Target, immunity protein 40 of a polymorphic toxin system from Chitinophaga: MNKVEQIFVEEALERGGLLLYTREIALKFVKECRNENIHLLGIDGFFLIDNSTQPSMADSIDFSSLFFEGDVYKKAIDFLEKRPIGMFFEIICE

Starting minibinder: SKAQERIANQAIMHGTWLLEHPGSEEAKAAVEILKKKLEEVMAQPQSEKVKALVAKAQSILKKLD

Here is the predicted structure of the unmutated complex.
């Protein structure tokens, strides 16, 4: 568990072995990754309904591709701000 | 790698969702993408953790057929 993951673990909702964050917390997580130079690999979106965890490929983004040349942190923040209300997120990083 | 683990976990999650919701066109499309990505992972060196996740993903995908 890297430094940023340790900072935010207590704010996560745990579902099926996944640590999920609200948009608000996910934004803070990404900004802290930028501050600590933690490399982002991706963000996966989920809808939580009662005990169901519905993954959404359309609300997921991949930063591990070599063609990506922009500011990953700015892209991640912009992505999160555009997701539907009520989504939860898993953040994949090094 | 963490990228390989993510692909396998996505296949597990989307495959499981499709098993529970077999009429979901969104889940079907996601699973087709993830099958291709999983094949790419399988063609690369894998840690023991990645191998275990891939095996679980393949078991789930086999149930869909």
């Amino acid at each position: 568990m890297n430094k940023v993951e340790q900072i935010f673990v207590e704010e996560a909702l745990e579902r099926g072995g996944l640590l999920l964050y609200t948009r608000e917390i996910a934004l803070k997580f990404v900004k802290e990754c930028r501050n600590e130079n933690i490399h982002l690999l991706g963000i996966d979106g989920f809808f939580l309904i009662d005990n169901s965890t519905q993954p959404s490929m359309a609300d997921s983004i991949d930063f591990s591709s070599l063609f990506f040349e922009g500011d990953v942190y700015k892209k991640a923040i912009d992505f999160l701000e555009k997701r539907p209300i009520g989504m939860f997120f898993e953040i994949i990083c090094e | 790698s963490k990228a390989q683990e993510r692909i396998a976990n996505q296949a597990i999650m989307h495959g499981t969702w499709l098993l529970e919701h077999p009429g979901s066109e969104e889940a079907k499309a996601a699973v087709e993408i993830l099958k291709k990505k999983l094949e790419e992972v399988m063609a690369q060196p894998q840690s023991e953790k990645v191998k275990a996740l891939v095996a679980k993903a393949q078991s789930i995908l086999k149930k869909l057929d």

All structures and binding outcomes here were predicted in silico, not measured.

## Variant 1: H14W

The short version for H14W: likely far worse binding. On binder helix 1, H14 had rested against target P55, S56 and M57. With tryptophan, the binder could not be placed reliably, suggesting too little room for the larger ring.

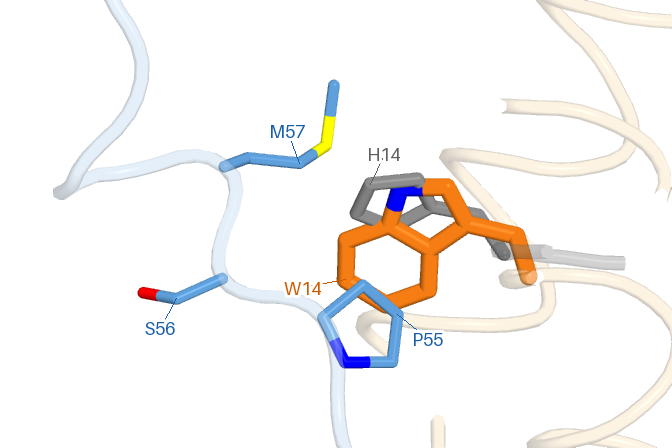
H14W, with the old side chain gray, the new one orange, and target P55, S56 and M57 blue. Each close-up shows one of several predicted models, with close polar atoms joined by dashes; the text counts only contacts that most of the models share.

## Variant 2: E26R

E26R seemed to leave predicted affinity about where it was. E26, on binder helix 2, had only grazed target S56 and A58, and arginine found no lasting partner, which may explain why reversing the charge mattered little.

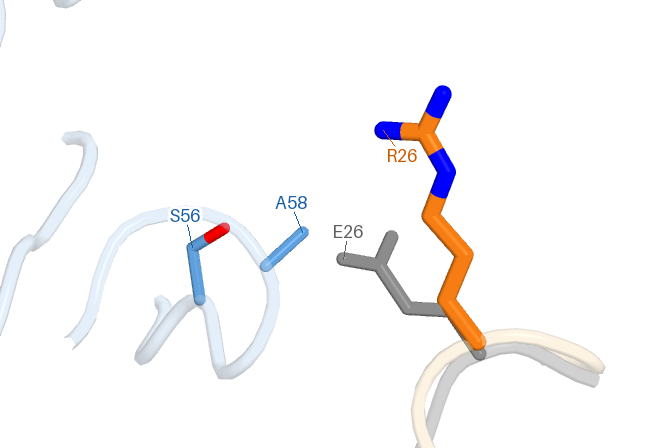
E26R with target S56 and A58.

## Variant 3: K2F

K2F was evaluated for binding, and the computed call was unfavorable. Phenylalanine on helix 1 kept the lysine's contact with target L41 and added E94. However, binder R6 lost its packing against target G42 and I92, and binder M13 left target L18. The ring may have shifted the helix, and the starting design remained the parent sequence.

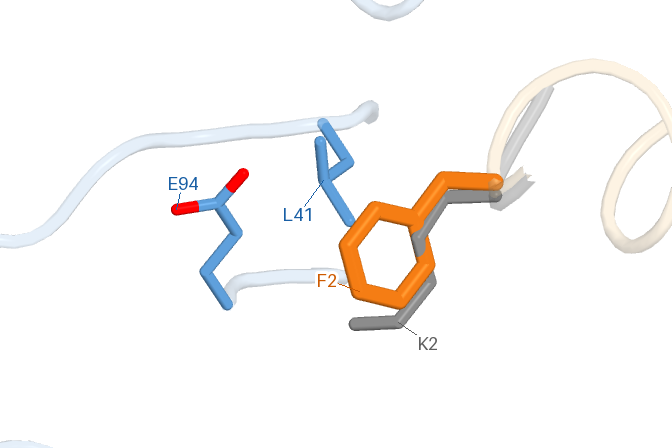
K2F with target L41 and E94, the old binder overlaid on the new pose.

## Variant 4: E26A

When E26A was introduced, predicted binding improved. The glancing contact with target S56 and A58 disappeared, but it had with arginine too, so contacts did not explain the gain. A small, helix-favoring residue may simply suit this edge position. E26A joined the parent sequence.

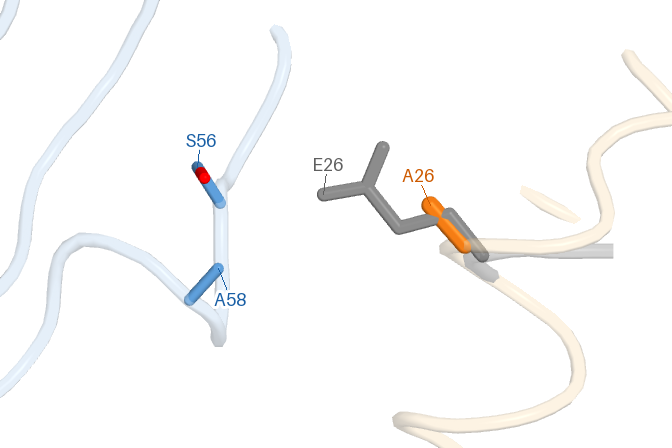
E26A with target S56 and A58.

## Variant 5: K2I+R6Y+Q10R+L34Y

Here K2I+R6Y+Q10R+L34Y sharply lowered predicted binding. In the parent sequence, K2 hydrogen-bonded to the target C93 backbone, Q10 bonded to target D44, and L34 lay against target M57. Binder R6 formed salt bridges with target D44 and D62, bonded to the I61 backbone, and packed against G42 and I92. The variant gave no dependable complex. Losing the R6 network was a plausible cause, but no mutation was isolated.

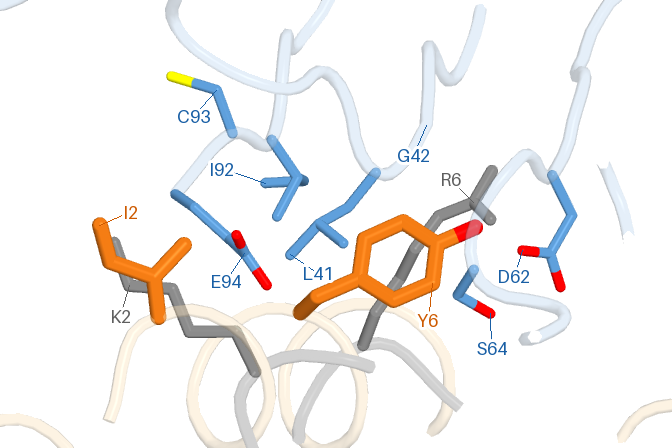
R6Y and K2I with target L41, G42, D62, S64, I92, C93 and E94.

## Variant 6: L34K

The entry for L34K: a predicted regression from the parent sequence. Like leucine, lysine on helix 2 touched target M57, though its charge probably suited that nonpolar neighbor less. Binder N9, M13 and E20 gained contacts with target L18, T53 and S52, respectively, while binder K2 lost its bond to target C93 and binder H14 left target S56.

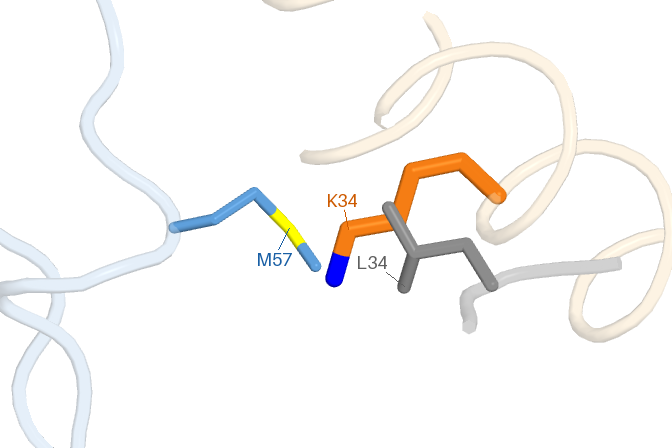
L34K with target M57.

## Variant 7: K2R

In short, K2R likely made no difference to binding. Arginine preserved the hydrogen bond to the target C93 backbone and added a salt bridge with target E5. Such a pair near a helix end may be too exposed to water to add much. Lysine stayed.

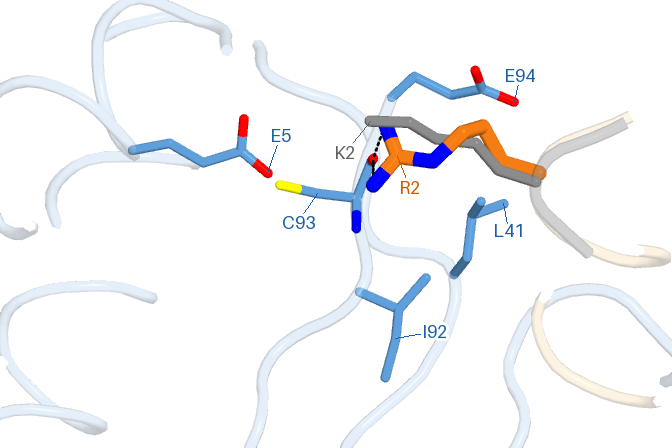
K2R with target E5, L41, I92, C93 and E94.

## Variant 8: M13N+H14W+L34N+E48P

M13N+H14W+L34N+E48P appeared to leave predicted affinity far lower. No trustworthy bound arrangement emerged. The asparagines replaced nonpolar side chains that had covered target L18, F46 and P55 (binder M13) and target M57 (binder L34), while proline risked distorting helix 3, away from the interface. H14W had been very damaging alone, so the others could not be judged.

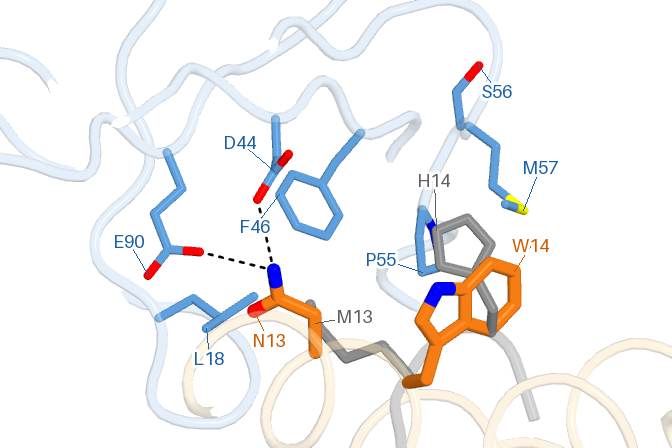
M13N and H14W with target L18, D44, F46, P55, S56, M57 and E90.

## Variant 9: A3L

A3L was assessed, and the binding prediction was favorable. Alanine on helix 1 had hardly reached target L41 and S64, whereas leucine settled against both, apparently filling spare space. Binder K2 gained a salt bridge with target E5, and binder N9 and M13 met target L18 and T53, respectively, although binder H14 left target S56. A3L was carried forward.

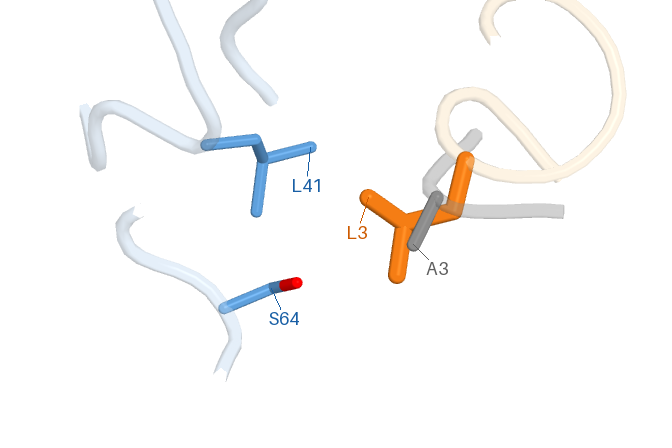
A3L with target L41 and S64.

## Variant 10: L3I

When L3I was introduced into the parent sequence, modelled binding held steady. Isoleucine retained target S64 but lost L41, suggesting that a larger aliphatic group mattered more than that particular contact. Leucine stayed.

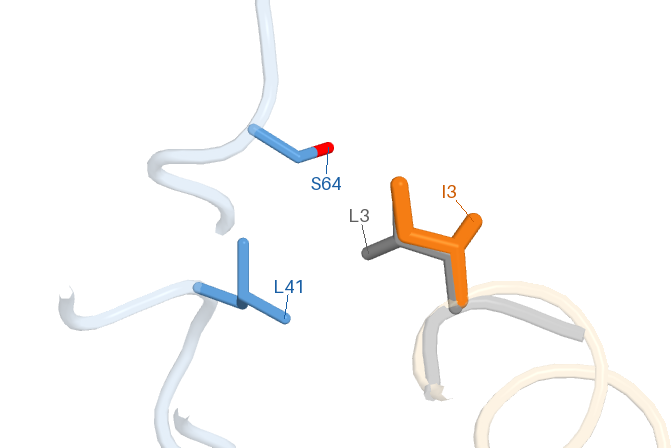
L3I with target L41 and S64.

## Variant 11: I33A

Here I33A lowered predicted binding. I33, on binder helix 2, had merely brushed target M57. Alanine lost that touch, and binder A30 also parted from M57, so isoleucine may have helped hold its neighbors in place.

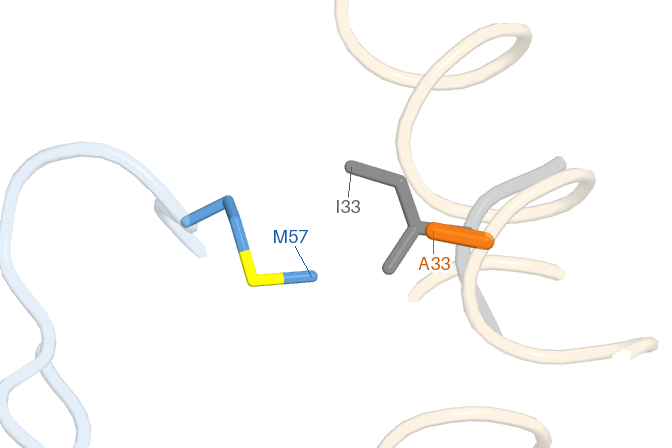
I33A with target M57.

## Variant 12: H14F

The entry for H14F: a large predicted regression. Histidine had sat against target P55 and M57, but phenylalanine yielded no credible docking. Together with H14W, this suggested a need for histidine's compact, polar ring.

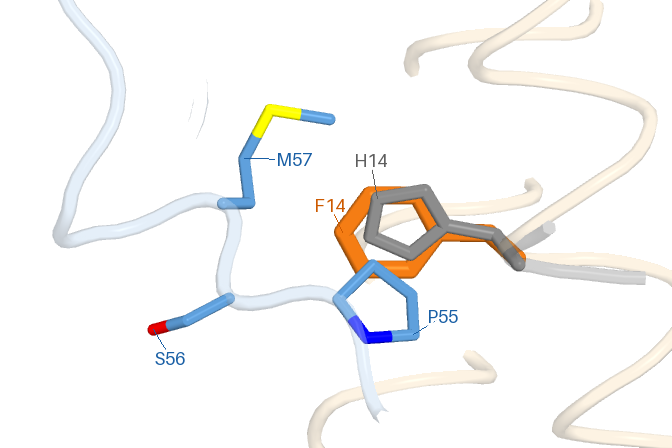
H14F with target P55, S56 and M57.

## Variant 13: I7T+Q10R+M13F+S24D

The short version for I7T+Q10R+M13F+S24D: likely better binding. On helix 1, R10 replaced glutamine's hydrogen bond to target D44 with a salt bridge, still packed there, and also reached target M57 and hydrogen-bonded to S60. Binder F13 kept methionine's contacts with target L18, F46, T53 and P55 and added G16, while binder H14 regained target S56.

Binder position 7 made no stable contact before or after, and D24, in a binder loop, only skimmed target Q54. Charge pairing at R10 and broader packing at F13 were therefore plausible contributors, though neither was isolated. All four mutations joined the parent sequence.

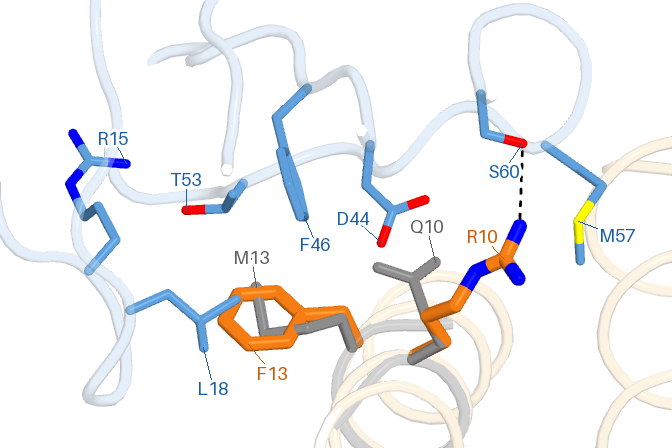
M13F and Q10R with target R15, L18, D44, F46, T53, M57 and S60.

## Variant 14: F13R

F13R seemed to leave computed affinity lower. Arginine retained target L18 and F46 and formed a salt bridge with E90, but gave up G16, T53 and P55. Binder N9 left target L18, and binder R10 lost its packing against target D44 and its bond to S60. The new charge pair apparently could not repay those losses.

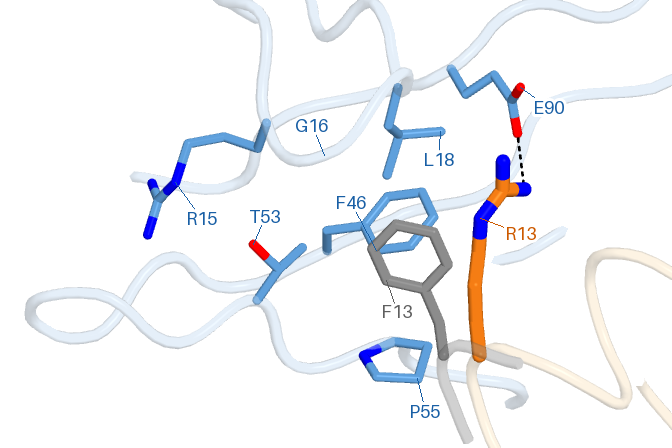
F13R with target R15, G16, L18, F46, T53, P55 and E90.

## Variant 15: F13I

F13I was evaluated, and the predicted effect on binding was strongly unfavorable. Isoleucine kept target L18, F46 and P55 but missed G16 and T53. Binder N9, R10 and H14 lost target L18, S60 and S56, respectively. Hydrophobicity alone seemed insufficient: a short, beta-branched side chain may lack the reach of phenylalanine, methionine or even arginine.

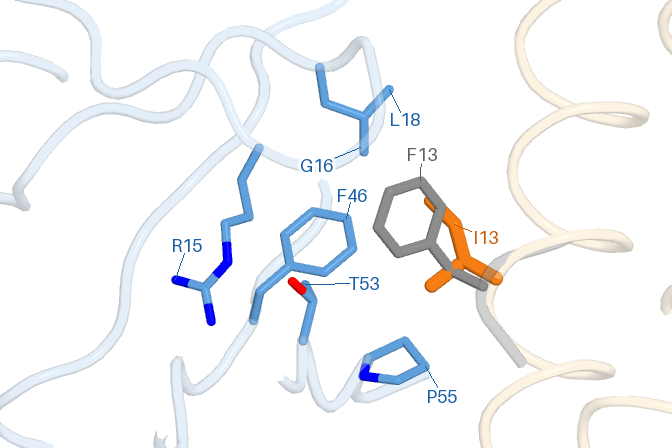
F13I with target R15, G16, L18, F46, T53 and P55.

## Variant 16: R10Y

When R10Y was introduced, predicted binding declined steeply. Tyrosine lay against target D44, P55, M57 and S60 and hydrogen-bonded to the S56 backbone. However, the D44 salt bridge and S60 hydrogen bond vanished, and binder H14 left target S56. Target D44 probably needed a polar partner, which both glutamine and arginine had supplied.

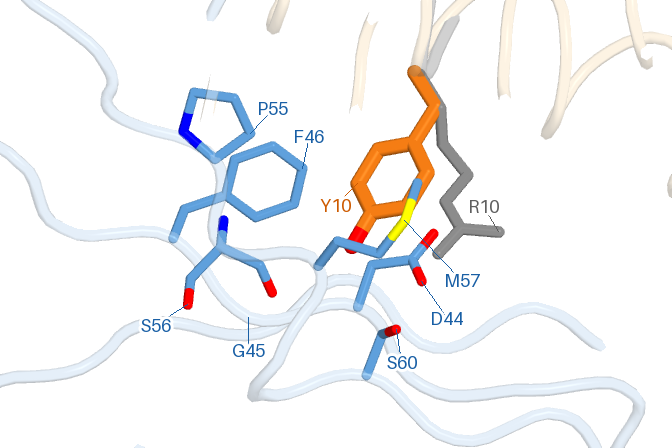
R10Y with target D44, G45, F46, P55, S56, M57 and S60.

## Final design and target preferences

The best design, A3L+I7T+Q10R+M13F+S24D+E26A, had a confidently modelled interface and was predicted to bind far better than the start: SKLQERTANRAIFHGTWLLEHPGDEAAKAAVEILKKKLEEVMAQPQSEKVKALVAKAQSILKKLD

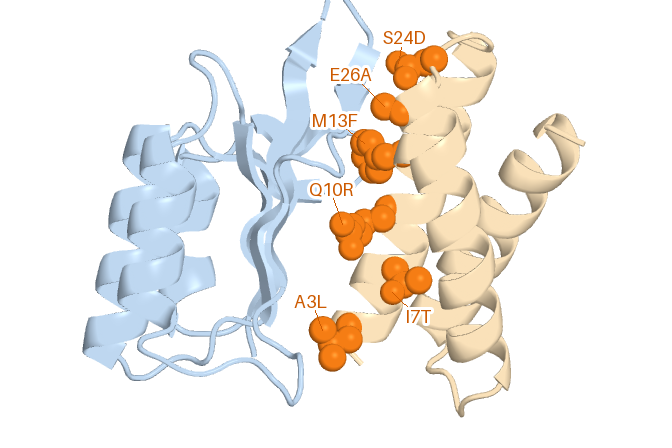
The final complex, with the target pale blue, the binder pale orange, and side chains changed from the start as orange spheres.

The predictions favored an interface carried by binder helix 1. R6 and R10 supplied positive charge to target D44, with R6 also reaching target D62. Binder F13 spread an aromatic ring over the patch around target L18 and F46, while binder H14 and the unvaried W17 covered target S52 through M57. Binder position 2 accepted lysine or arginine, and position 3 leucine or isoleucine. On helix 2, the predictions favored nonpolar I33 and L34 near target M57, and alanine at position 26.

They argued against phenylalanine or tryptophan at binder position 14, isoleucine or arginine at 13, tyrosine at 10, phenylalanine at 2, alanine at 33 and lysine at 34. New contacts did not appear worth the loss of the D44 pairing or of the packing around F13.